The target is the ParB/Sulfiredoxin domain-containing protein from Deminuibacter soli.

Target sequence: MHITKLLDAGVALTPSQAKLCIPIINRLYIKMANGIKFASITVDGDVISNGHHRYIASLLAEYEIGKVPGVVSKNVVIGWESVVFEEEEWEEPDQIHEFNVQDAAESGISLEIIMGLLK

Starting minibinder sequence: SASEEEKEFLRGLLEELDREGARHFSPKERGDNELPAEFIEFILAVIEKVVEKDVLALLRDRRFSRIYRRAKDGALTFGQFLNLRKLFLEEIES

Every structure and outcome here is a computed prediction, and no binding was measured.

What does the substitution A75L, in a binder loop, do to the starting design?

Result: It is predicted to be damaging. A75 packs against the target's W90, but with leucine the model cannot place the binder reliably. The site may have too little room for a larger side chain. The starting design remains the baseline.

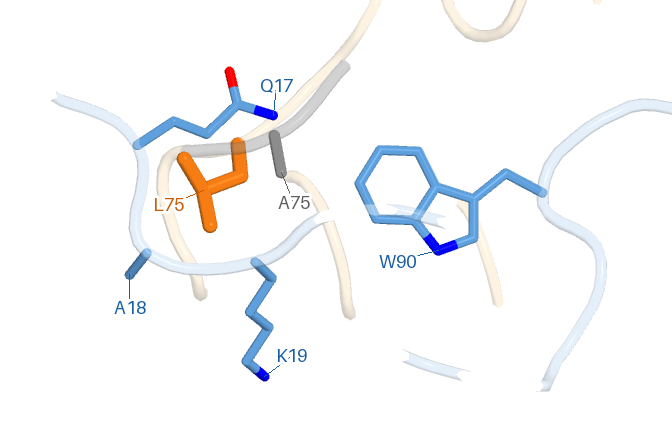
A75L near target Q17, K19 and W90, with the old side chain gray, the new one orange and target residues blue. Dashes in these pictures mark polar contacts in a single prediction; the discussion ignores those that don't recur across predictions.

How does R66Y, in the binder's helix 4, compare with the baseline?

Result: This design is expected to be a much weaker binder. R66 forms a salt bridge with target E92 and a hydrogen bond to the backbone of E89. With tyrosine, no dependable binding arrangement emerges, perhaps because this acidic loop favors a positive partner.

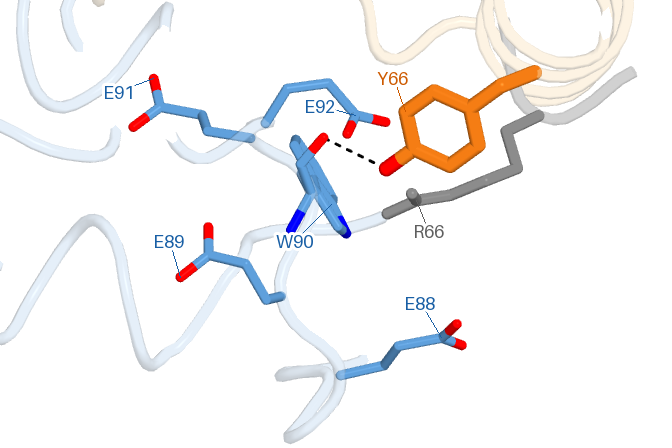
R66Y beside the target loop from E88 to E92.

What about R66W at the same position?

Result: Weaker binding is expected. Tryptophan packs on target W90 but gives up arginine's bonds to E89 and E92. Binder R70 also loses its salt bridge to target E88. Both aromatic substitutions suggest that a ring is a poor trade for the charge, so R66 stays.

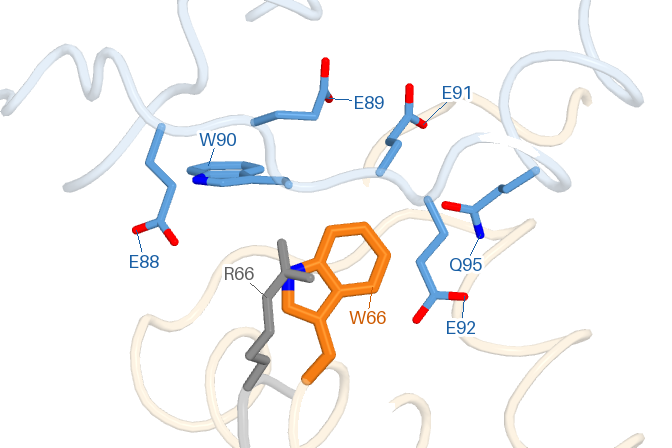
R66W with target E88 to E92 and Q95.

How does the binder respond to the loop substitution G31M?

Result: The change is predicted to be damaging. Glycine only grazes target E91 and F99, whereas methionine packs against E98 and F99. The added contact does not explain the setback, though the loop may depend on glycine's backbone freedom.

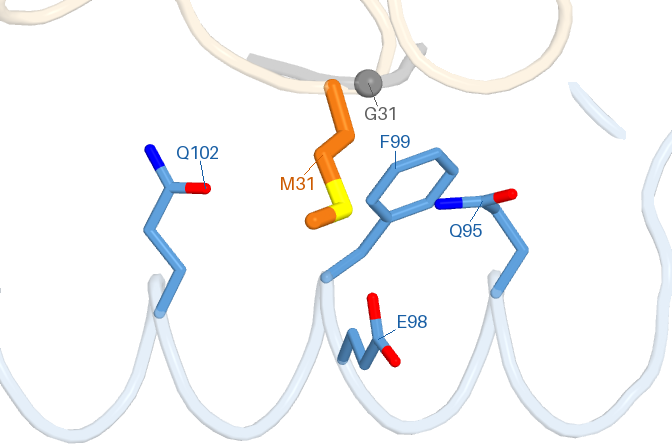
G31M near target Q95, E98, F99 and Q102.

What follows from N33D, in the same loop?

Result: The substitution is predicted to be advantageous, and this design becomes the baseline. N33 hydrogen-bonds to target R54, while the similarly sized aspartate packs against it and forms a salt bridge. Pairing opposite charges probably accounts for the gain. Binder R63 and L82 also pick up packing on target E92 and Q95, respectively.

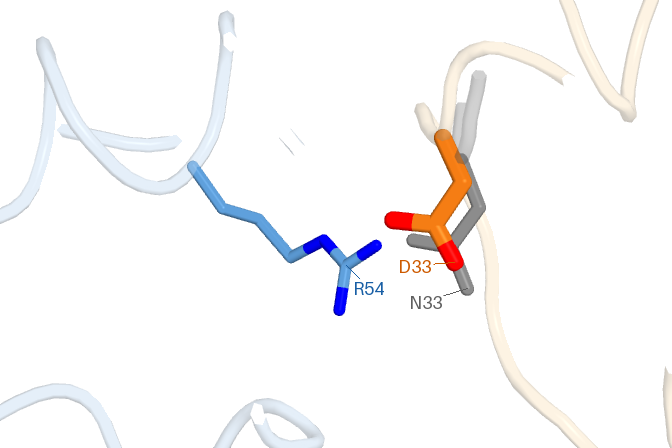
N33D beside target R54.

With D33 in place, what is the effect of L82Y in helix 5?

Result: The design is expected to be a weaker binder. L82 rests on Q95 and F99 in a target helix, but tyrosine merely brushes Q95. Binder K86 also trades its bonds to target Q95 and E98 for a salt bridge with D94. The rigid ring seems to fit this surface less well than leucine.

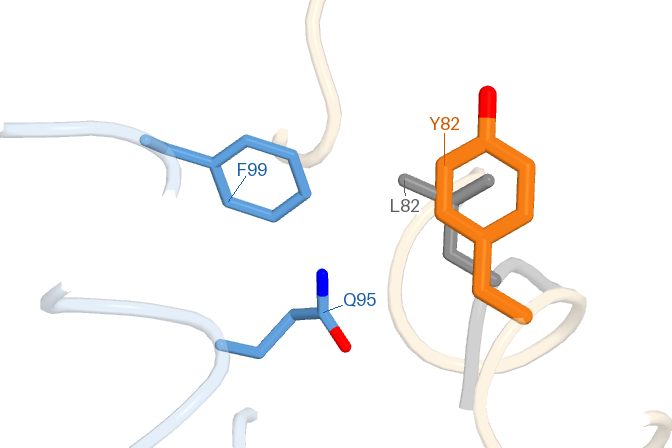
L82Y with target Q95 and F99.

How does the loop substitution A75Y fare?

Result: It is predicted to be severely damaging. In this baseline, alanine packs on target Q17 and W90. Tyrosine reaches I24, H53 and W90, but the binder shifts and its D33 loses the salt bridge to target R54. The ring apparently fits only by displacing the rest of the interface.

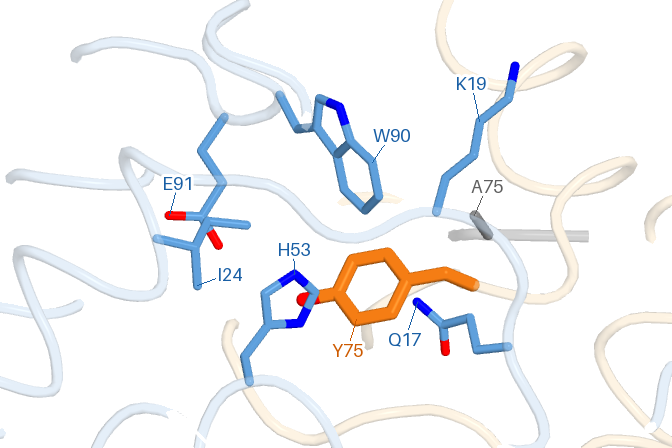
A75Y among target Q17, K19, I24, H53, W90 and E91.

What happens with K86Y in helix 5?

Result: A much weaker binder is expected. K86 hydrogen-bonds to target Q95 and forms a salt bridge with E98, while tyrosine finds no lasting partner. Binder R66 also loses its hydrogen bond to the backbone of target W90. This design alone cannot separate the cost of removing lysine from that of adding a ring.

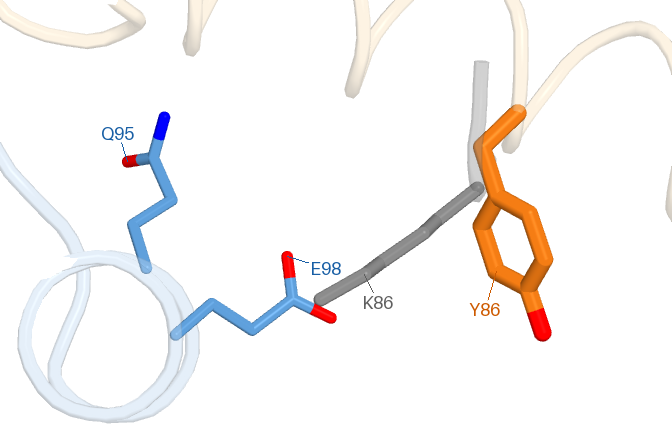
K86Y near target Q95 and E98.

What does A75I do in its loop?

Result: The model predicts it to be highly damaging. Isoleucine packs on target K19 and W90 in place of Q17 and W90, and binder E34 loses its packing on target G51 and its hydrogen bond to H53. Leucine, tyrosine and isoleucine all fall short of alanine, which suggests that this position needs to stay small.

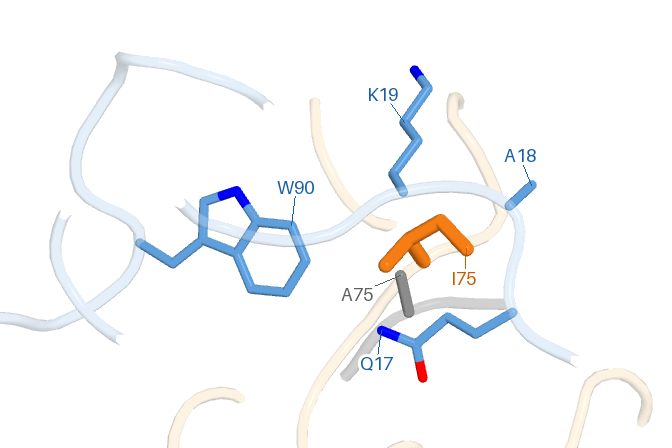
A75I with target Q17, A18, K19 and W90.

How does D32S, in the binder loop that carries D33, compare?

Result: This design is expected to bind more weakly. Serine keeps aspartate's packing on target L28, adds I24 and hydrogen-bonds to E91. Elsewhere, binder N83 leaves target E92, and binder K86 loses target Q95 but pairs with D94. These mixed changes offer no clear explanation.

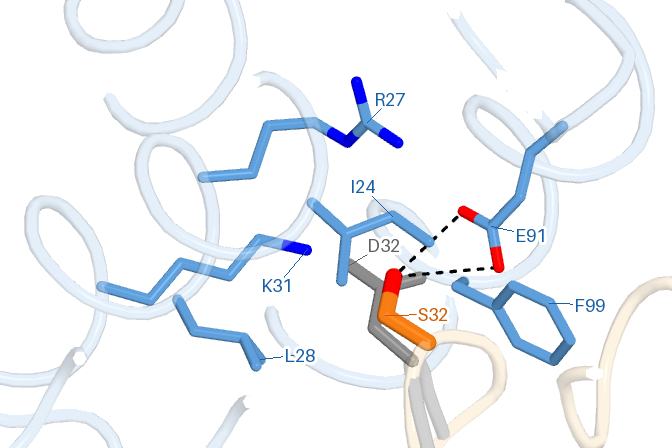
D32S among target I24, R27, L28, K31, E91 and F99.

What is the combined effect of K28S+G79I, in a loop and helix 5 respectively?

Result: The pair is predicted to be very damaging. Binder position 28 has no persistent target contact with either residue. G79 lies lightly against target E91, Q95 and F99, whereas isoleucine packs on E91. The binder moves, and its E34 loses contacts with target G51 and H53. Crowding at 79 is plausible, but neither substitution is tested alone.

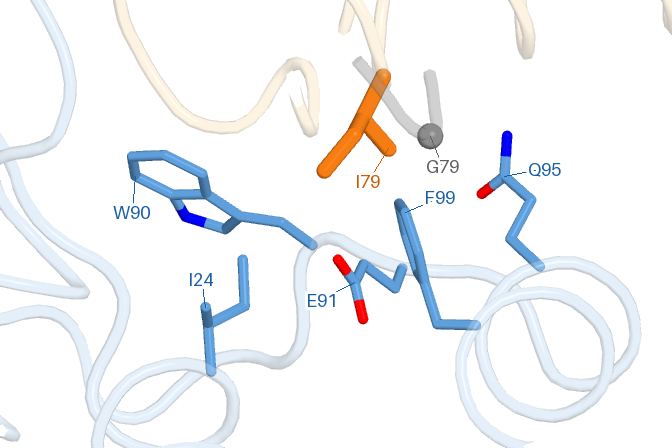
G79I near target I24, W90, E91, Q95 and F99.

What does E38L in helix 2 do?

Result: It yields what is expected to be a weaker binder. E38 has no stable target contact in this baseline. Leucine packs on target S73, while binder N83 loses its packing on target E92. A hydrophobic side chain may gain little beside a polar serine.

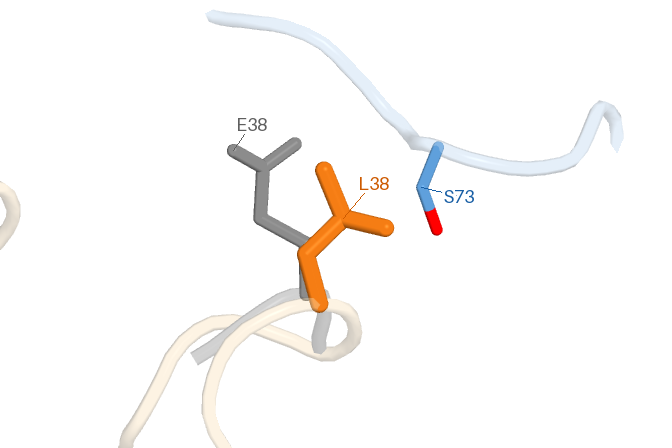
E38L beside target S73.

How does the loop substitution P36N affect the design?

Result: The predicted effect is damaging. Proline skims target N50, and asparagine only skims S73. Farther away, binder R66, L82 and K86 lose contacts with target W90, F99 and Q95, respectively. Proline's rigidity may help position the binder despite its minimal contact.

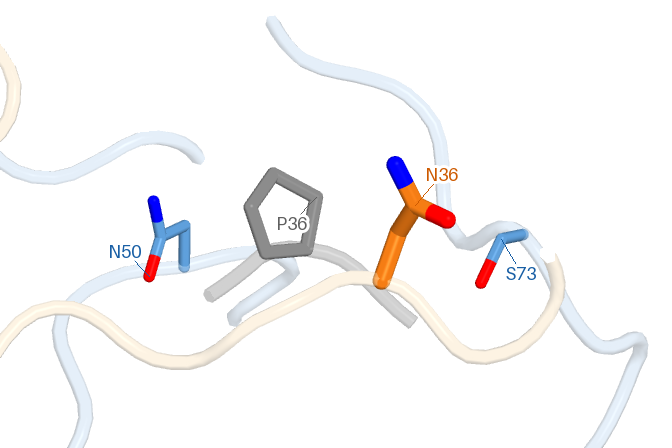
P36N with target N50 and S73.

What comes of placing aspartate in the loop with G31D?

Result: Binding is expected to be weaker. Where glycine just grazes target F99, aspartate packs on it and hydrogen-bonds to Q95 and Q102. However, the binder shifts, and its D32, E34 and R63 lose packing on target L28, G51 and E92, respectively. As with methionine, extra local contact brings no benefit, consistent with a need for glycine.

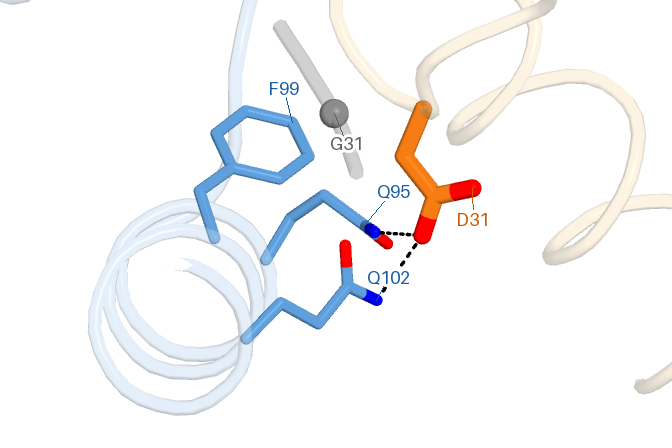
G31D with target Q95, F99 and Q102.

How does A37E+E38H in helix 2 compare with the baseline?

Result: Together they are predicted to be damaging. A37 only brushes target S73, while glutamate hydrogen-bonds to it and forms a salt bridge with K74. Histidine at 38 adds packing on S73. These contacts look favorable and leave the outcome unexplained, although both designs that replace E38 do worse.

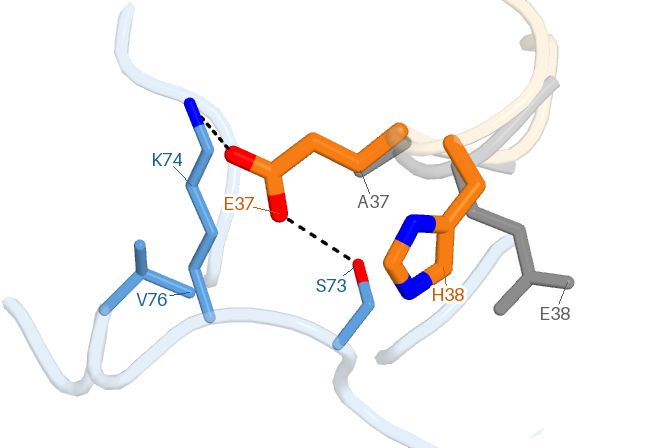
A37E+E38H near target S73, K74 and V76.

What is the outcome of the loop substitution D33A?

Result: The design is expected to be a far weaker binder. Alanine cannot reproduce aspartate's salt bridge with target R54, and the model no longer settles on a trustworthy complex. Position 33 appears to be an anchor, with aspartate ahead of asparagine and alanine unable to bond through its side chain.

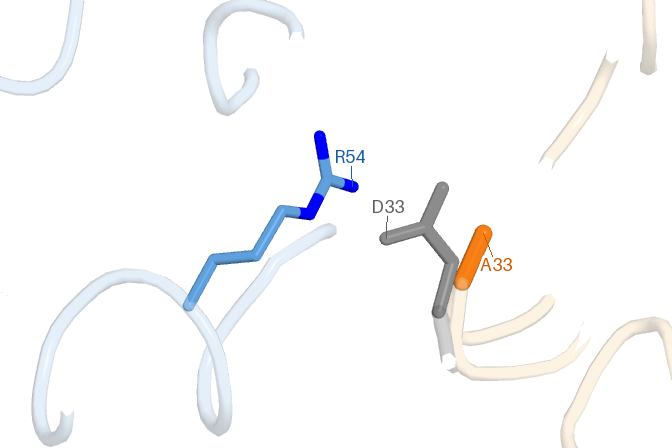
D33A beside target R54.

What does R70H+K86Q, in helices 4 and 5, do?

Result: The combination is predicted to be advantageous and becomes the baseline. Histidine keeps arginine's packing on target W90 but replaces the salt bridges to E86 and E88 with a hydrogen bond to E86. Glutamine gives up lysine's bonds to target Q95 and E98. Binder A37 gains contacts with target S73 and K74, so the benefit may come from a better overall fit, though neither substitution can be credited alone. Lysine's bonds are dispensable here, so their loss may not be the whole explanation for K86Y.

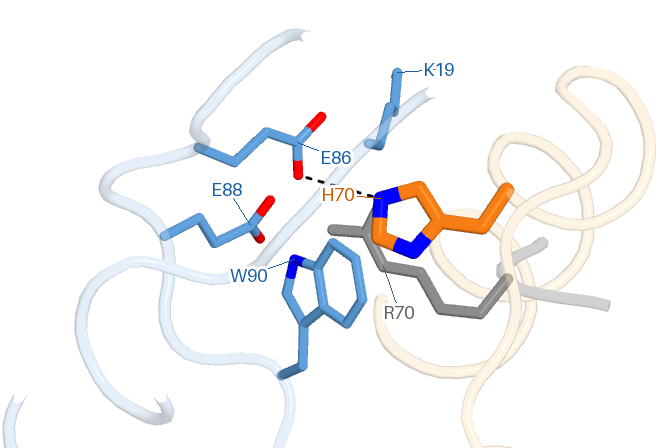
R70H with target K19, E86, E88 and W90.

On this baseline, how does the loop substitution L76K fare?

Result: It is predicted to be strongly damaging. L76 has only marginal contact with target Q17, yet lysine leaves the binder without a reliable placement. Target contacts do not explain this; leucine may instead support the binder's own fold.

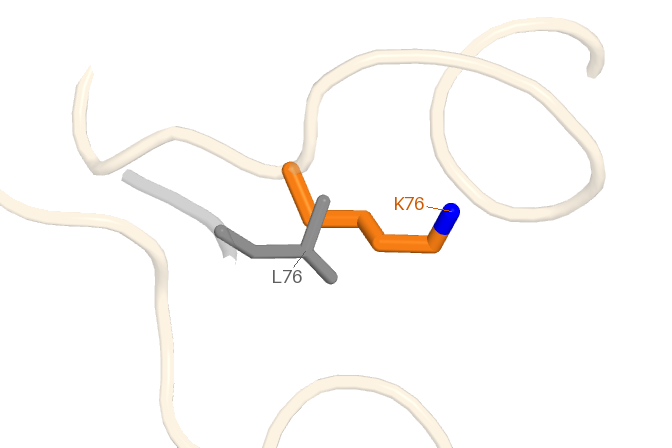
L76K, with no target residue close enough to be drawn.

What is the effect of shortening a loop side chain with E34D?

Result: This design is expected to be a stronger binder and becomes the baseline. Like glutamate, aspartate hydrogen-bonds to the target's H52 side chain and the backbone of G51 and H52, and keeps a backbone hydrogen bond to N50. It lets go of H53 but adds a hydrogen bond to Q17 and packing on N50. Binder D32 and L82 gain packing on target R54 and F99, respectively. The shorter side chain may let the loop sit closer while retaining its charge.

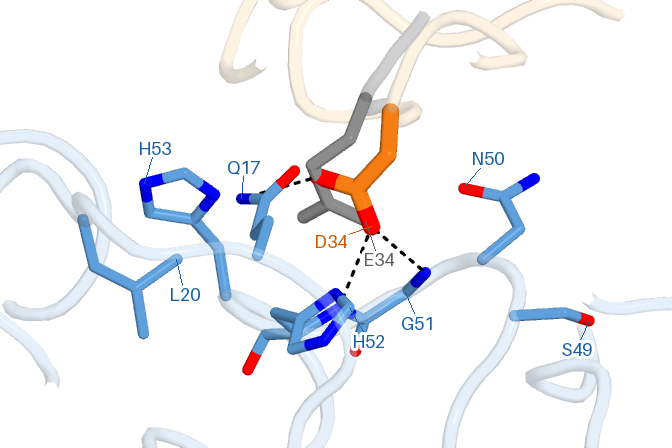
E34D among target Q17, L20 and S49 to H53.

The best design overall carries N33D+E34D+R70H+K86Q. Its interface is modelled with confidence, and it is expected to be a much stronger binder than the starting design.

Final sequence: SASEEEKEFLRGLLEELDREGARHFSPKERGDDDLPAEFIEFILAVIEKVVEKDVLALLRDRRFSRIYRHAKDGALTFGQFLNLRQLFLEEIES

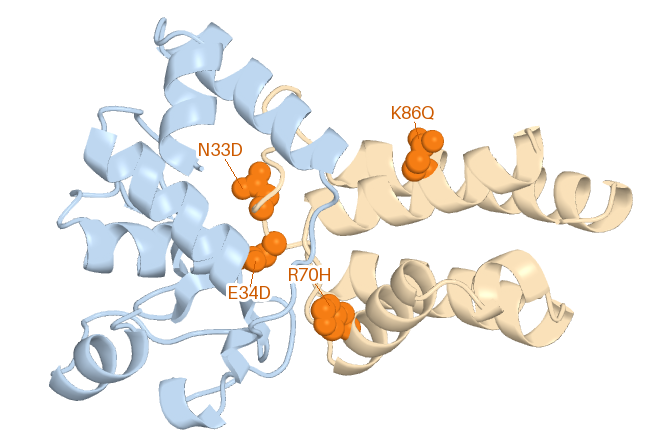
The final complex, with the target pale blue, the binder pale orange and side chains that differ from the start as orange spheres.

The predictions favor a binder that presents short acidic side chains to the target's N50 to R54 segment. Binder D32 and D33 form salt bridges with R54, while D34 hydrogen-bonds to target Q17, N50, G51 and H52. Nearby, binder R30 pairs with target D103.

A second patch centers on target W90, against which binder R66, H70, T77 and Q80 pack. Its acidic neighbors suit arginine at binder position 66, now paired with target E88, and histidine at 70, which bonds to target E86 and is favored alongside Q86 in the binder. Around these patches, binder D73 and E41 pair with target K19 and K74, respectively, and binder L82 supplies hydrophobic packing on target F99.

The predictions also favor keeping binder G31 and A75 small, and probably G79, while retaining P36, E38 and L76. They argue against aromatic replacements at binder positions 66, 75, 82 and 86, against removing the charge at 32 or 33, and against gaining a local contact at the cost of the acidic loop's fit.